Our target was a UPF0033 domain-containing protein from Hyphomicrobiales, and the sequence used may be just one domain of it. The site was a mostly helical surface, bordered by a loop and a strand, where hydrophobic and charged side chains lay side by side.

The target sequence: MASDPDIVDARGQKCPLPVLRMEKRLEALAPGARLVVLATDPIAKVDIPLHCRQNGHAVTFAQEAGVLRFEIVKNAG

The starting binder, an antibody Fv: VH: EVQLVQSGAEVKKPGSSVKVSCKASGGTSSSNFYSWVRQAPGQGLEWMGAILVIKGKANYAQKFQGRVTITADESTSTAYMELSSLRSEDTAVYYCARNDGNTLSFLYWGQGTLVTVSS VL: NFMLTQPHSVSESPGKTVTISCTRSSGDIAIFGAQWYQQRPGSAPTTVIYEGSNRPSGVPDRFSGSIDSSSNSASLTISGLKTEDEADYYCQSFETSYLEKIFGGGTKLTVL

Every structure and outcome here was a computational prediction, and none came from an assay. Binder residues carry VH or VL, unprefixed residues belong to the target, and numbering runs sequentially along each chain. Each step was built on, and compared with, the best design so far, the current lead.

We began with VL Y98S in CDR-L3, and predicted engagement with the target likely remained steady. The tyrosine had rested against K45 and F61, whereas serine made a backbone hydrogen bond to R53. VL I31 and VL F32 took up F61, perhaps compensating for the lost ring. The starting design stayed.

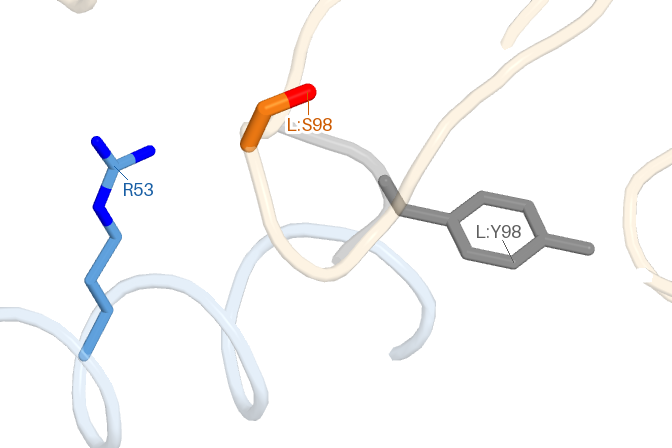
VL Y98S beside target R53, with the old binder laid onto the new pose, the old side chain gray, the new one orange and the target blue. Only one of the repeated predictions is pictured each time, with dashes for its possible hydrogen bonds; some don't hold up in repeat predictions, and the text doesn't count them.

Next came VH K55R in CDR-H2, whose modelled interface was likely better than the current lead's. Lysine had formed a salt bridge with D47 and touched L50 and H51. Arginine bridged both D47 and E23 and lay against V19. Its broad guanidinium group plausibly served two carboxylates better than lysine's single amine could. We carried it forward.

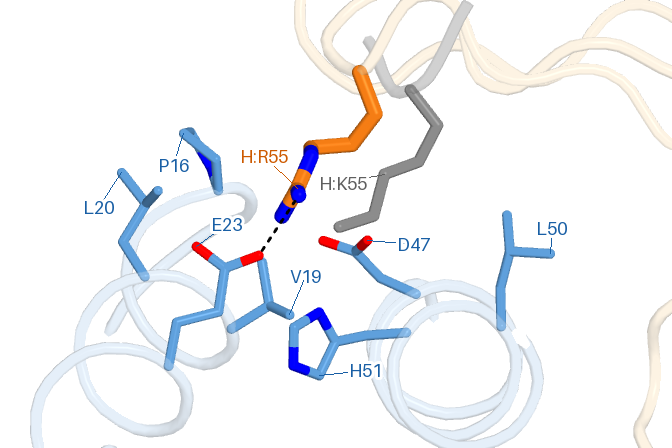
VH K55R among target V19, E23, D47, L50 and H51.

VH R55K together with VH L104E in CDR-H3 likely diminished binding sharply, according to the model. The arginine had held its salt bridges and the leucine had covered P42, I43, K45 and V46, but the variant could not be placed reliably. Since lysine had been tolerated at the start, the likelier culprit was a charge set on that largely hydrophobic patch.

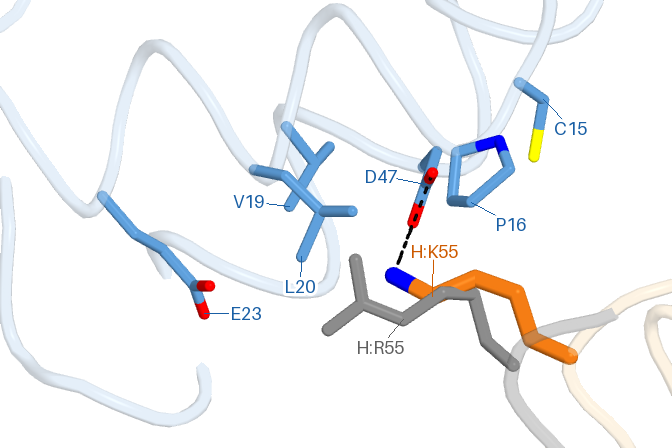
VH R55K with target V19, E23 and D47.

The computed ranking put VH L52T with VL S97G far below the current lead. The CDR-H2 leucine had leaned on I43 and D47, while the CDR-L3 serine had only grazed K45 and P49. No dependable bound arrangement emerged. Lost hydrophobic bulk or a looser loop could each have contributed.

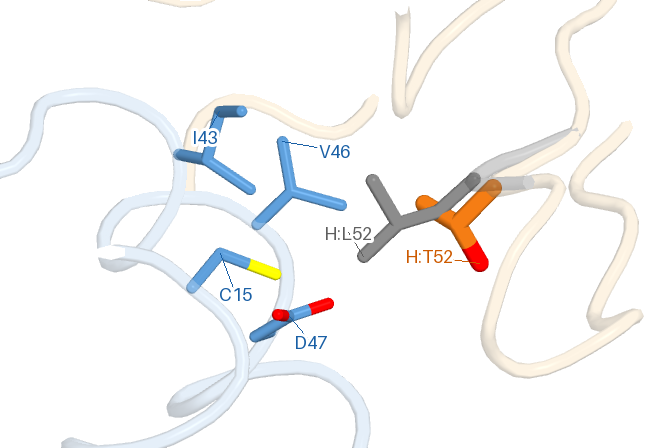
VH L52T with target I43, V46 and D47.

For VH N59D in CDR-H2, affinity was estimated to be close to the current lead's. A hydrogen bond to R53 became a salt bridge, but the cost of stripping water from a charge may have cancelled the benefit. Asparagine stayed.

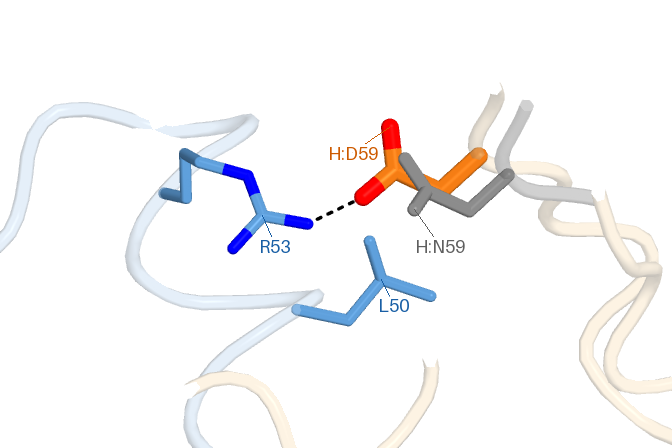
VH N59D with target L50 and R53.

With VH K57L, in the same loop, predicted engagement likely held steady. Both side chains lay against L50, suggesting that lysine's carbon chain already supplied what leucine offered. We kept lysine.

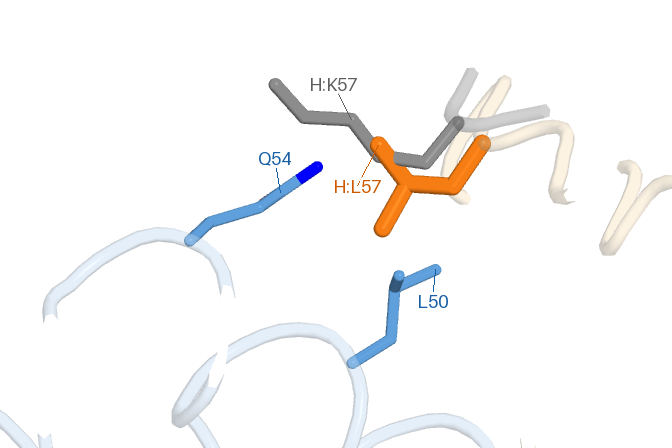
VH K57L with target L50 and Q54.

The next step paired VH L104I with VL K101W, and the modelled interface likely improved on the current lead's. Isoleucine retained I43, K45 and V46 but let go of P42. In CDR-L3, tryptophan reached V46, where lysine had made no lasting contact, and other VL residues gained F61 and K45. Fuller hydrophobic cover of V46 was a reasonable explanation, though neither mutation was tested alone. Both went forward.

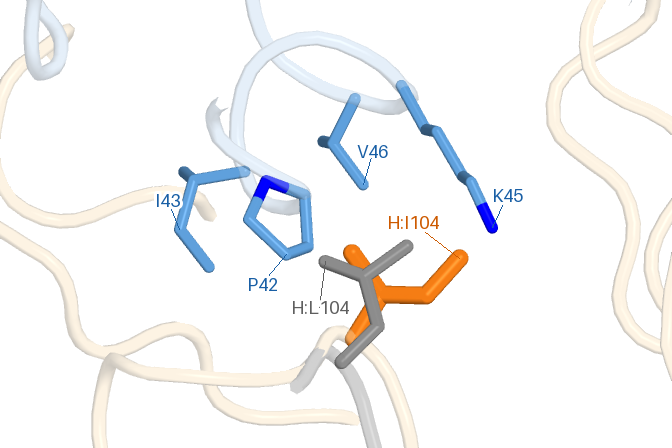
VH L104I with target P42, I43, K45 and V46.

By the model's account, VH G101P in CDR-H3 likely had no effect on binding. Glycine had skimmed I43, and proline merely skimmed D41 and I43. The more rigid residue seemed tolerated but was not kept.

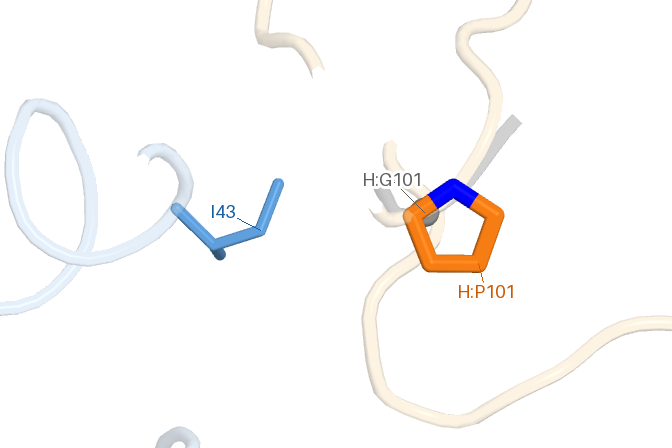
VH G101P with target I43.

The calculation placed VL I31Y, in CDR-L1, level with the current lead. Isoleucine had met F61 and Q63 on the strand, while tyrosine met only Q63. The larger ring brought no apparent advantage, so isoleucine remained.

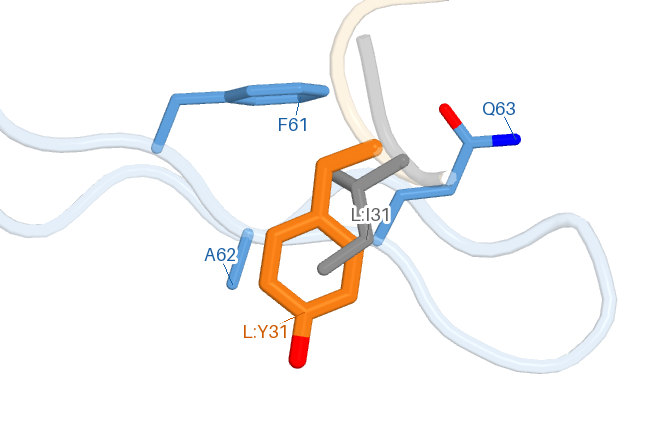
VL I31Y with target F61, A62 and Q63.

Estimated affinity for VH S31F, in CDR-H1, was near that of the current lead. Serine had brushed I43, and phenylalanine settled against C15 and P16 in the target's loop. A new contact, then, did not guarantee a better design, and we left this one behind.

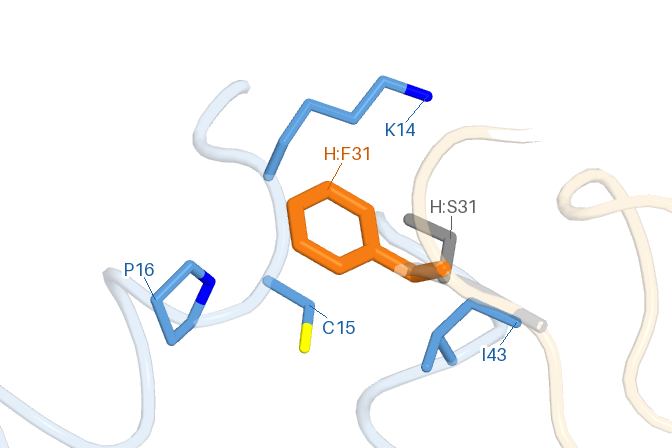
VH S31F with target C15, P16 and I43.

When VH K57L was combined with VL I31V, predicted engagement likely stayed the same. Leucine added L50 to the Q54 contact that lysine had made, while valine kept F61 and lost Q63. The two changes may have offset each other or simply mattered little. Neither was retained.

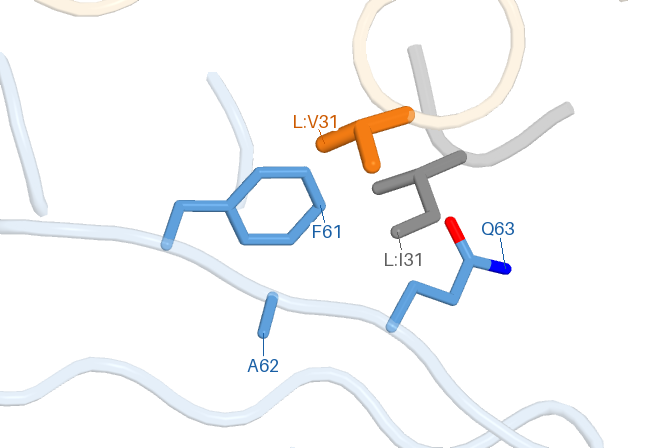
VL I31V with target F61, A62 and Q63.

For VH R55N with VH N99I, the modelled interface was likely far worse than the current lead's. Arginine had bridged D47 and touched L50, but the short, neutral asparagine found no stable partner. In CDR-H3, VH position 99 only grazed I43 before and after. Other contacts with D47 and K45 also fell away. Losing the salt bridge seemed the main cause, although the isoleucine could not be ruled out.

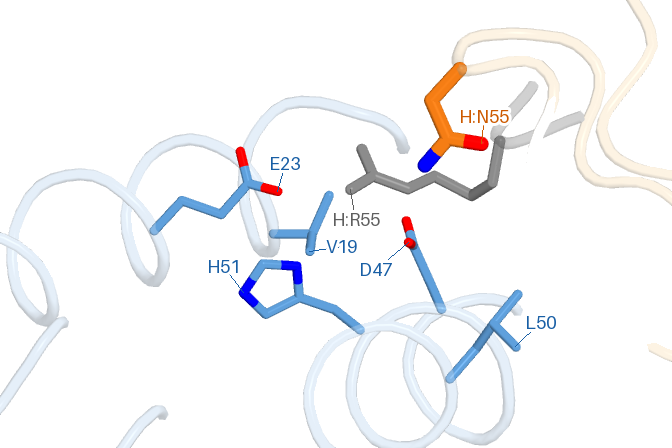
VH R55N with target E23, D47 and L50.

VH K57G with VH G101D came out even with the current lead in the computed ranking. Glycine reduced the packing on Q54 to glancing contacts with L50 and Q54, and aspartate hovered at the edge of K14, D41 and I43. Both positions appeared peripheral, and the lead was unchanged.

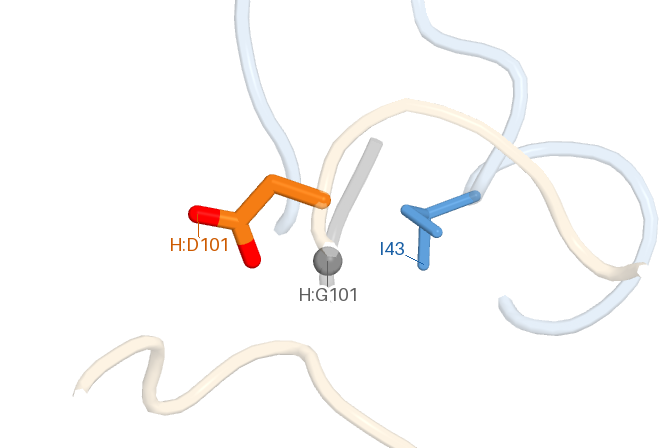
VH G101D with target I43.

The affinity of VH L52I was estimated to be similar to the current lead's. Isoleucine preserved leucine's contacts with V46 and D47 and added I43. Either hydrophobic shape seemed to fit, and leucine stayed.

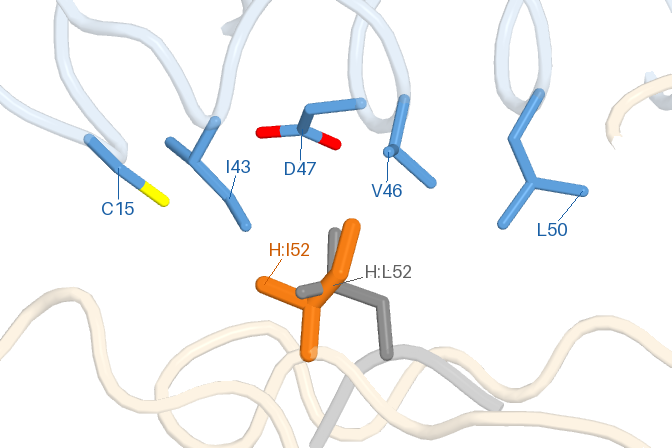
VH L52I with target I43, V46 and D47.

The model suggested that VH T103W with VL F32S likely left binding unchanged. In CDR-H3, tryptophan rested on P42, which threonine had scarcely reached. In CDR-L1, serine gave up phenylalanine's contact with F61 and just brushed K45. A gain on one side may have balanced a loss on the other, and we kept neither.

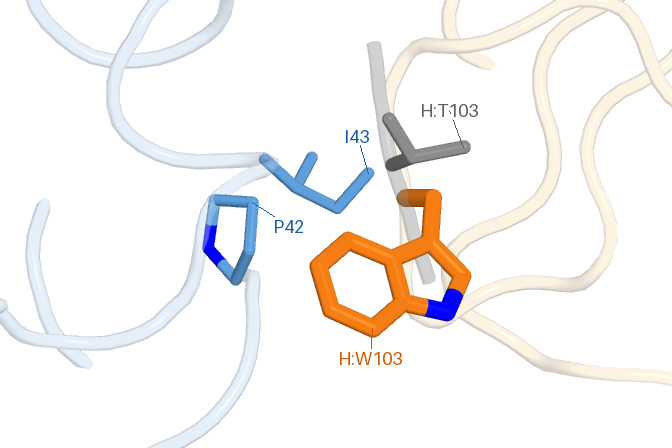
VH T103W with target P42 and I43.

The calculation ranked VH F33I, in CDR-H1, above the current lead. Phenylalanine had no persistent target contact in that design, whereas isoleucine sat against V46, and nearby VH S31 gained I43. The smaller, branched side chain probably fitted more easily against the helix. This became the current lead.

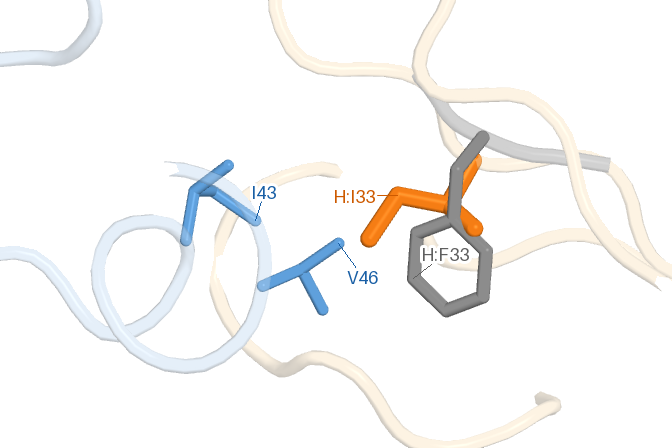
VH F33I with target I43 and V46.

For VL Y98L with VL L99F, estimated affinity was lower than the current lead's. VL position 98 only skimmed R53 either way. At VL position 99, phenylalanine kept V46 and L50 but lost P49, and VL F94 lost K45. The ring may have fitted less well than leucine, though the mutations were not separated. A regained salt bridge from VH R55 to E23 did not rescue the pair, which was dropped.

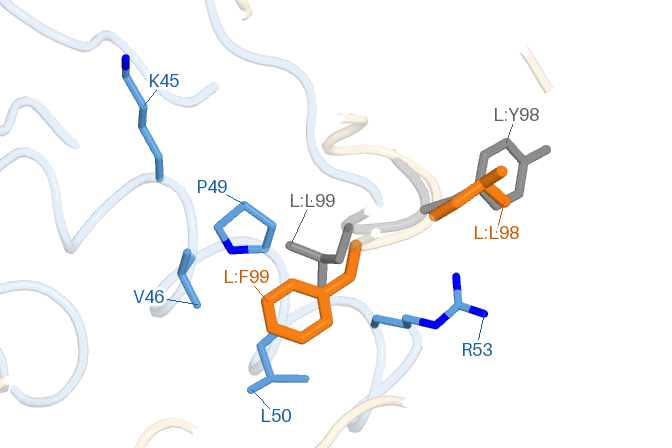
VL Y98L and VL L99F with target K45, V46, P49, L50 and R53.

The best design overall therefore carried VH F33I, VH K55R, VH L104I and VL K101W. It was predicted to bind far better than the start, with moderate confidence in the modelled interface.

Its sequence: VH: EVQLVQSGAEVKKPGSSVKVSCKASGGTSSSNIYSWVRQAPGQGLEWMGAILVIRGKANYAQKFQGRVTITADESTSTAYMELSSLRSEDTAVYYCARNDGNTISFLYWGQGTLVTVSS VL: NFMLTQPHSVSESPGKTVTISCTRSSGDIAIFGAQWYQQRPGSAPTTVIYEGSNRPSGVPDRFSGSIDSSSNSASLTISGLKTEDEADYYCQSFETSYLEWIFGGGTKLTVL

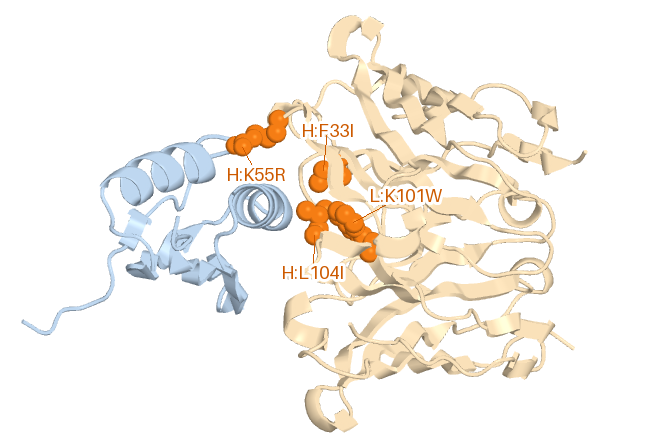
The whole final complex, with the target pale blue, the binder pale orange and side chains that differ from the start as orange spheres.

So what did this target want? The predictions favored arginine at VH 55, paired with D47 and, in some models, E23. Around I43 and V46 they favored hydrophobic cover, from isoleucine at VH 33 and from the combination of isoleucine at VH 104 with tryptophan at VL 101. Leucine or isoleucine suited VH 52, leucine at VL 99 spanned V46, P49 and L50, and asparagine or aspartate at VH 59 gave R53 a polar partner.

The predictions were largely indifferent to added bulk at VH 31 and VL 31, and to the changes tried at VH 57 and VH 101. They disfavored variants with a short neutral residue at VH 55, an acid at VH 104, a small polar residue at VH 52 or an aromatic ring at VL 99, though each of those warnings came from a double mutation. Above all, they favored well-fitted hydrophobic side chains on the helical patch, with a long, positively charged one reaching the acid beside it.